Changing a minibinder against a Bacillota head-tail adaptor protein

Target: MAKKIYDKPIIVQKIDEDTEKWKSIYTLHANVNKTRQGEEYLSAGAIQSKNKLTFEVRYFKKIEDIELNTQLYRILFNGNIYDIHDYDDYRYEHKNVRLLGVSQ

Starting binder: SKAEQLISAIEKLIRELRAEGKTEAAEQLEIVIEVIRESAKGKISEKEREILEDVINENAQALKNKEAIDEAKRLLRELSQ

Predicted complex (target, then binder):
């Protein structure tokens, strides 16, 4: 029986809106995949590339808060911070959640 | 190595947490060890140090053994510099 491998450590932070400080709230194992689509952004007339990674983790009840509050969360992975741009609980089956991370 | 000394210090915190029945906190510190091993070819960045220190504080703050917590933080700062 084939299973996805959730072997990469990630740390999820949530901003405390009162203090404006980031707090580490979850330490998770993720299946991490690079998307083949890089994004290029214009910044002050320069083209910038951002890495996109998909972080898939096991579902747990509190993770649902990310779906409507992605701007309050970010991910540390392999020394880099990723902003969360999407939350996907496939068919709301509550098995696994895919988070689209874009590097800062 | 400094990374091994740090891992050993965190493992002490993990053992104390499990002895108090704080299994979820211990599991979170086990992930800190994994992060350190993934990063340990050189040094960890200041941003990584801040994030890892925060995880240690949030999960070990209830332990009575404050000296063990301070030692782990000291070793983490040494690895980041």
């Amino acid at each position: 029986m084939a299973k996805k491998i959730y072997d990469k450590p990630i740390i999820v932070q949530k901003i405390d809106e009162d203090t404006e400080k980031w707090k580490s709230i979850y330490t998770l194992h993720a299946n991490v995949n690079k998307t083949r689509q890089g994004e290029e952004y214009l910044s002050a007339g320069a083209i910038q590339s951002k890495n996109k990674l998909t972080f898939e983790v096991r579902y747990f009840k509190k993770i649902e808060d990310i779906e409507l509050n992605t701007q309050l969360y970010r991910i540390l992975f392999n020394g880099n911070i990723y902003d969360i741009h999407d939350y996907d609980d496939y068919r709301y089956e509550h098995k696994n959640v895919r988070l689209l991370g874009v590097s800062q | 190595s400094k990374a091994e000394q740090l891992i050993s210090a965190i493992e002490k915190l993990i053992r104390e947490l499990r002895a108090e029945g704080k299994t979820e906190a211990a599991e979170q510190l086990e992930i800190v060890i994994e992060v350190i091993r993934e990063s340990a070819k050189g040094k960890i960045s200041e941003k990584e140090r801040e994030i890892l220190e925060d995880v240690i504080n949030e999960n070990a703050q209830a332990l009575k053994n404050k000296e063990a917590i301070d030692e782990a933080k000291r070793l983490l700062r040494e690895l980041s510099q």

The site is a face of the target made mostly of strands, including Pro9, Ile11, Trp22 to His29, and Arg74 to Ile81 with its Asn78–Gly79 loop. The binder meets it with helices 2 and 3. All structures and outcomes here are computed by comparing predicted interfaces, and none is measured. Each mutant changes the binder, and is built on and compared with the best design so far.

Q: What do p.Glu38His in helix 2 and p.Asp54Ser in helix 3 do together?

A: The mutant ranks worse and is dropped. Glu38 originally rests on target Pro9, and Asp54 hydrogen-bonds to target Ser24. The mutant cannot be placed reliably, so its contacts are unknown and neither change can be singled out.

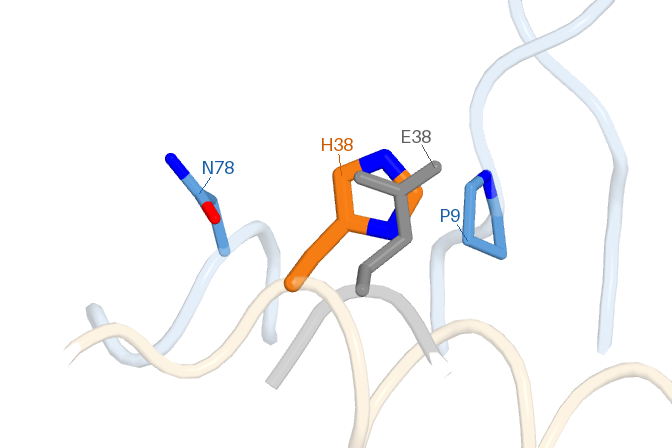
Binder p.Glu38His near target Pro9 and Asn78, with the old side chain gray, the new one orange and target residues blue. These views use one predicted model apiece and draw its polar contacts as dashes; some don't hold up in repeat predictions, and the text doesn't count them.

Q: How does p.Lys47Val, in helix 3, fare?

A: It ranks about level and is not kept. Lys47 only grazes target Ile81 and Gln104. Valine settles against Ile81, a nonpolar match that brings no clear gain here.

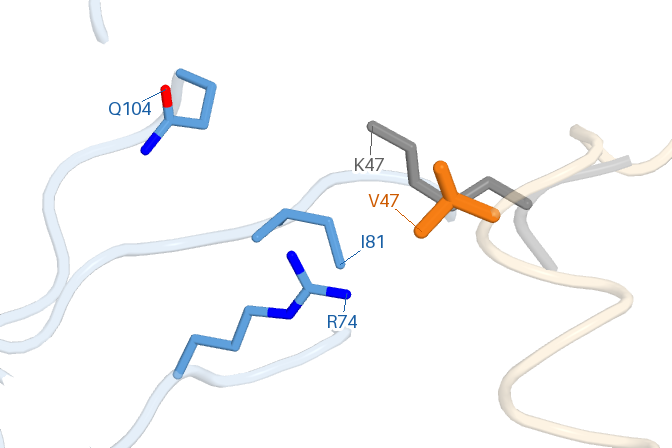
Binder p.Lys47Val with target Arg74, Ile81 and Gln104.

Q: What about p.Lys12Ala in helix 1 with p.Ile51Ala in helix 3?

A: The pair ranks higher and is kept. Position 12 makes no lasting target contact either way. Ile51 lies against target Ile11, Gln13 and Leu76, whereas Ala51 retains Ile11 and hydrogen-bonds through its backbone to target Ser24. A smaller side chain may let the helix approach that strand, though binder Gln28, Asp54 and Val55 each lose a contact and neither change is tested alone.

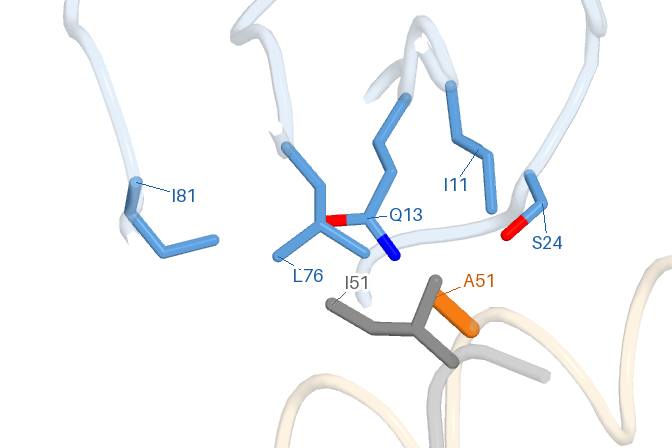
Binder p.Ile51Ala with target Ile11, Gln13, Ser24, Leu76 and Ile81.

Q: Does combining p.Ser45Tyr, in a loop, with p.Asp54Ser matter?

A: The ranking hardly moves, and both are left behind. Like serine, Tyr45 merely brushes target Gly79. Asp54 now only skims target Trp22 to Ser24, while Ser54 touches Ser24 and hydrogen-bonds to its backbone. Binder Leu52 also reaches target Ile11, yet these additions bring no net benefit.

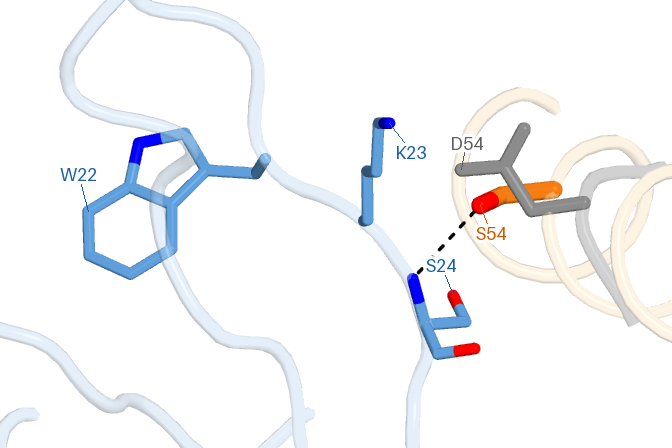
Binder p.Asp54Ser with target Trp22, Lys23 and Ser24.

Q: What happens when p.Lys47Val accompanies p.Glu58Lys, also in helix 3?

A: This mutant ranks better, and both changes carry forward. Lys47 touches target Ile81 but sits near the like charge of target Arg74. Valine removes that charge and contacts target Leu76 as well as Ile81. Glu58 only grazes target Ser24, while Lys58 hydrogen-bonds to the backbone of target Ile25. Either could help, since valine's earlier neutral result comes from a different background.

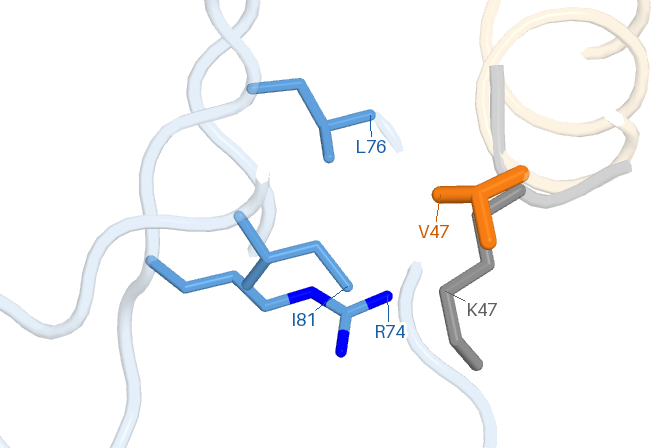
Binder p.Lys47Val with target Arg74, Leu76 and Ile81.

Q: Where does p.Gln28Arg, in helix 2, leave the design?

A: It ranks far lower and is discarded. Gln28 hydrogen-bonds to the side chain and backbone of target Thr27. In the mutant the binder sits differently, with Arg28 against target Gly79. A long, positive side chain seems a poor fit for the original arrangement.

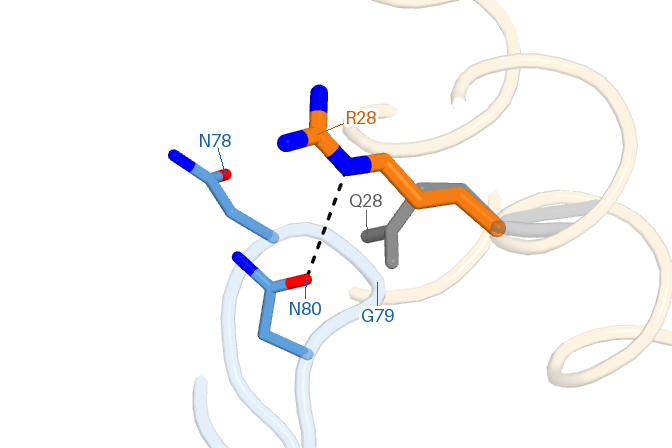
Binder p.Gln28Arg with target Asn78, Gly79 and Asn80, the old binder laid onto the new pose.

Q: What follows from p.Glu38Gln together with p.Glu48Val in helix 3?

A: The pair ranks much worse and is dropped. Beforehand, Glu38 leans on target Pro9, and Glu48 touches target Gly79 and hydrogen-bonds to its backbone. Valine's side chain cannot make that bond, and both changes remove negative charge. With no dependable placement for the mutant, the cause stays open.

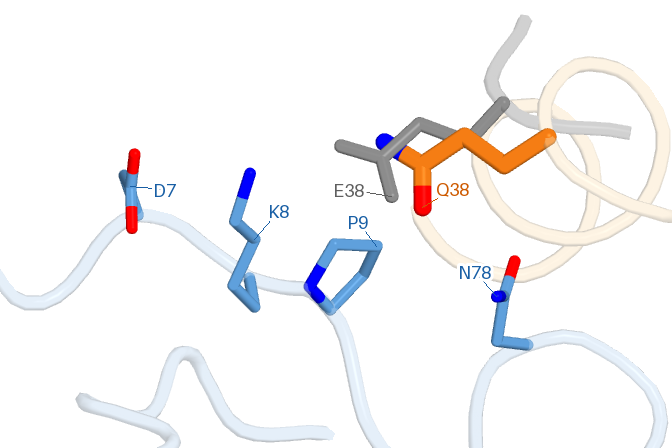
Binder p.Glu38Gln with target Asp7, Lys8, Pro9 and Asn78.

Q: How does p.Gln28Glu compare?

A: It ranks higher and becomes the best design so far. The contacts do not explain this: glutamine's hydrogen bonds to target Thr27 fade to a light touch, binder Val47 loses target Leu76, and binder Ala51 loses target Ile11. A preference for negative charge here would fit both this and the arginine result, but remains an inference.

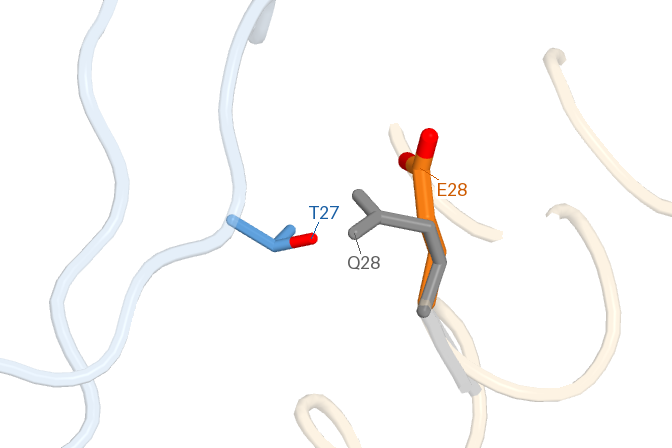
Binder p.Gln28Glu with target Thr27.

Q: What is the effect of p.Ile31Arg in helix 2 plus p.Ala51Glu?

A: The mutant ranks far worse, so neither stays. Ile31 nestles among target Pro9, Thr27 and His29, and the backbone of Ala51 bonds to target Ser24. Afterward the binder shifts, leaving Arg31 without a stable partner and Glu51 against target Phe60. Long, charged side chains may be hard to accommodate at one or both of these close-fitting positions.

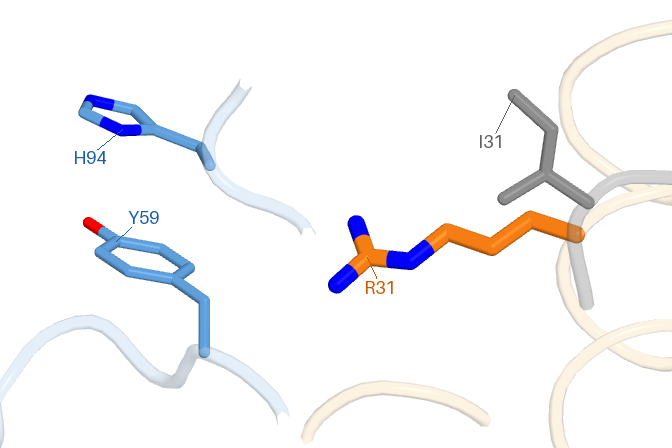
Binder p.Ile31Arg with target Tyr59 and His94, the old binder laid onto the new pose.

Q: And p.Glu34Arg, further along helix 2?

A: It ranks lower and is not adopted. Glu34 touches target Pro9 and His29 and hydrogen-bonds to the histidine. Arginine keeps Pro9 but trades His29 for a bond to the backbone of target Asp7, while binder Asp54 loses its packing against target Ser24. Reversing the charge near target Lys8 may be unfavorable.

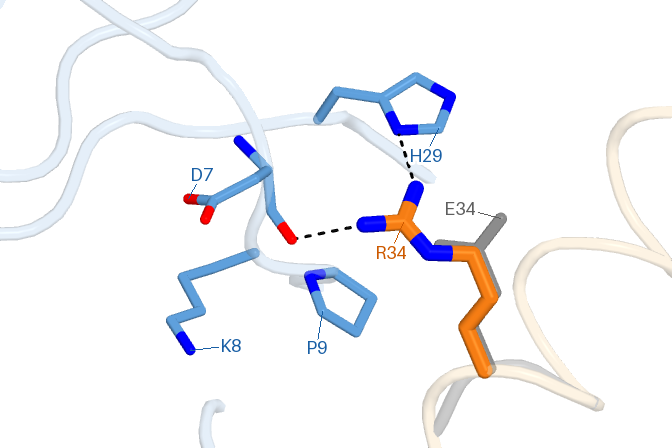
Binder p.Glu34Arg with target Asp7, Lys8, Pro9 and His29.

Q: What if p.Glu34Arg comes with p.Leu52Met in helix 3?

A: Again the mutant ranks worse and is dropped. This time Arg34 bonds to both target His29 and the Asp7 backbone, so a missing histidine bond cannot explain both results. Met52 gives up leucine's faint contact with target Ile11. Binder Val47 and Ala51 regain their nonpolar contacts, while binder Glu48 loses target Leu76.

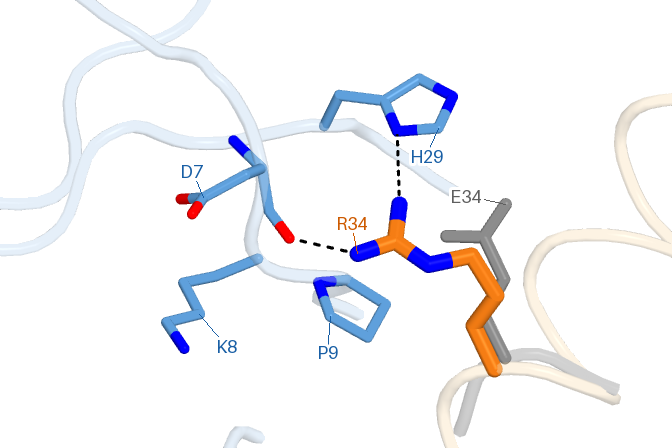
Binder p.Glu34Arg, from the double mutant, with target Asp7, Lys8, Pro9 and His29.

Q: How do p.Glu48Leu and p.Asp54Lys fare together?

A: They rank much lower and are both discarded. Glu48 lies against target Leu76 and Gly79, while Asp54 touches target Lys23 and Ser24 and bonds to the Ser24 backbone. Lys54 might be repelled by Lys23, but the mutant's placement is too uncertain to test that idea or to judge the leucine.

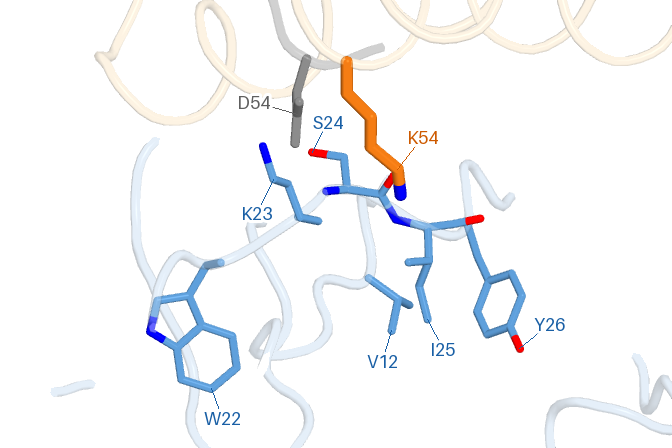
Binder p.Asp54Lys with target Trp22 to Tyr26, the mutant laid onto the earlier design's pose.

Q: What does p.Glu48Tyr do?

A: It ranks better and is carried forward. Tyrosine keeps glutamate's contacts with target Leu76 and Gly79, adds Asn80, and hydrogen-bonds to the backbone of target Phe77, Gly79 and Asn80. A broad ring with a polar tip appears to suit this loop. Helix 2 gains too: binder Val35 meets target Ile11, Glu38 meets target Asn78, and Ser39 bonds to the Gly79 backbone. Binder Asp54 loses its packing on target Ser24.

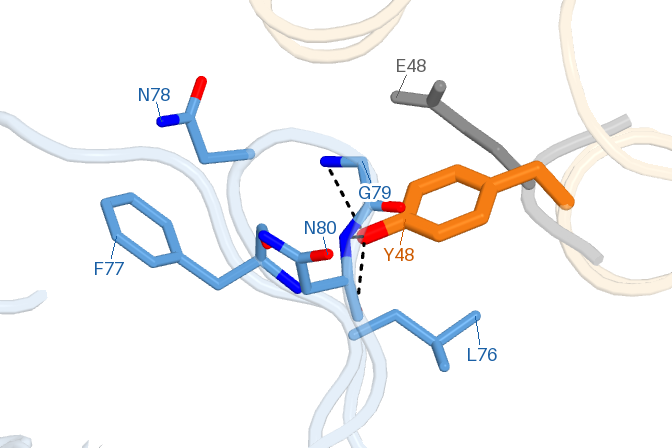
Binder p.Glu48Tyr with target Leu76 to Asn80.

Q: What comes of p.Tyr48Asp?

A: The design ranks lower, so tyrosine stays. Aspartate only brushes target Leu76 and Gly79, and is probably too short to replace tyrosine's packing and backbone bonds. The contacts just gained by binder Val35, Glu38 and Ser39 vanish too, suggesting that Tyr48 helps seat helix 2.

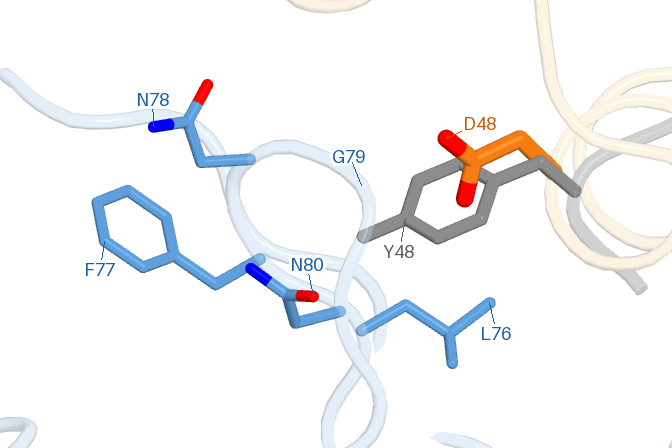
Binder p.Tyr48Asp with target Leu76 to Asn80.

Q: How about p.Val35Tyr, in helix 2?

A: It ranks far worse and is dropped. Valine touches target Pro9 and Ile11, but tyrosine keeps only Pro9. Binder Glu38 and Ser39 lose their contacts with the target's Asn78–Gly79 loop, as though the bulky ring props the helix away.

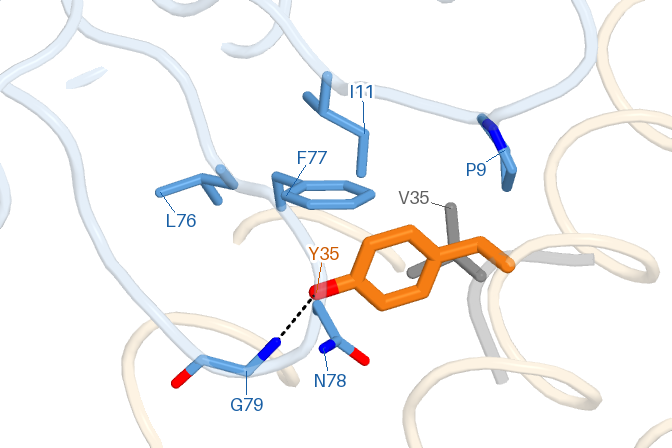
Binder p.Val35Tyr with target Pro9, Ile11 and Leu76 to Gly79.

Q: What is the result of p.Val47Phe?

A: The mutant ranks worse, and valine remains. Phenylalanine adds target Asn80 to valine's partners, Leu76 and Ile81. Binder Tyr48 gains a bond to the target's Asn78 backbone, and binder Leu52 reaches target Ile11. However, binder Val35 loses Ile11, and Glu38 and Ser39 lose the loop. The extra bulk seems to favor helix 3 at the expense of helix 2.

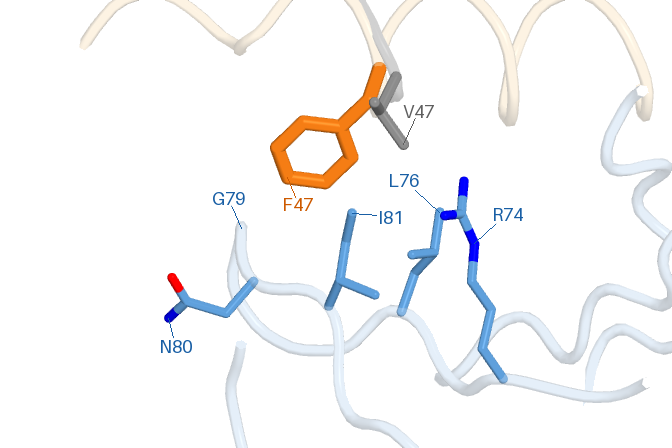
Binder p.Val47Phe with target Arg74, Leu76, Gly79, Asn80 and Ile81.

The best design overall carries p.Lys12Ala, p.Gln28Glu, p.Lys47Val, p.Glu48Tyr, p.Ile51Ala and p.Glu58Lys. It ranks far higher than the start, and its interface is predicted with confidence.

Final binder: SKAEQLISAIEALIRELRAEGKTEAAEELEIVIEVIRESAKGKISEVYREALEDVINKNAQALKNKEAIDEAKRLLRELSQ

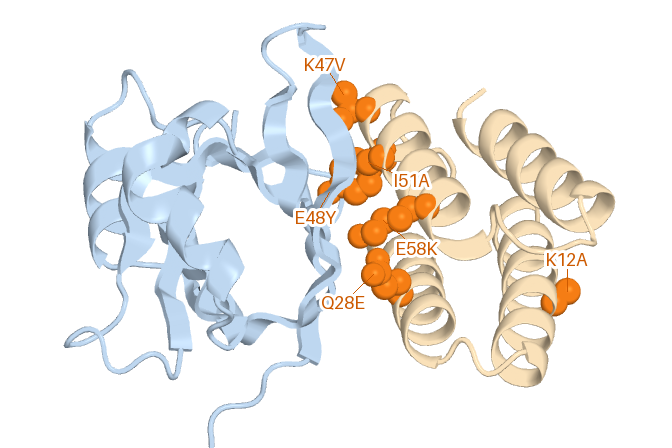
The whole final complex, with the target pale blue, the binder pale orange and side chains that differ from the start as orange spheres.

Against this target, the predictions favor compact nonpolar side chains at the center: binder Ile31 against target Thr27 to His29, Val35 against target Pro9 and Ile11, and Val47 against target Leu76 and Ile81. At binder position 48 they favor tyrosine, which both packs against the target's Asn78–Gly79 loop and bonds to its backbone, with binder Glu38 and Ser39 also meeting that loop.

Around this center they favor binder Glu28 by target Thr27 and Glu34 by target His29. Binder Ala51, Asp54 and Lys58 bond to the target strand at Ser24 and Ile25, though these positions are changed only in pairs. The predictions disfavor arginine at binder positions 28 and 34, large rings at 35 and 47, and short aspartate at 48. Paired changes also suggest caution about long charged side chains at 31 and 51, lysine at 54, valine or leucine at 48, and replacing Glu38.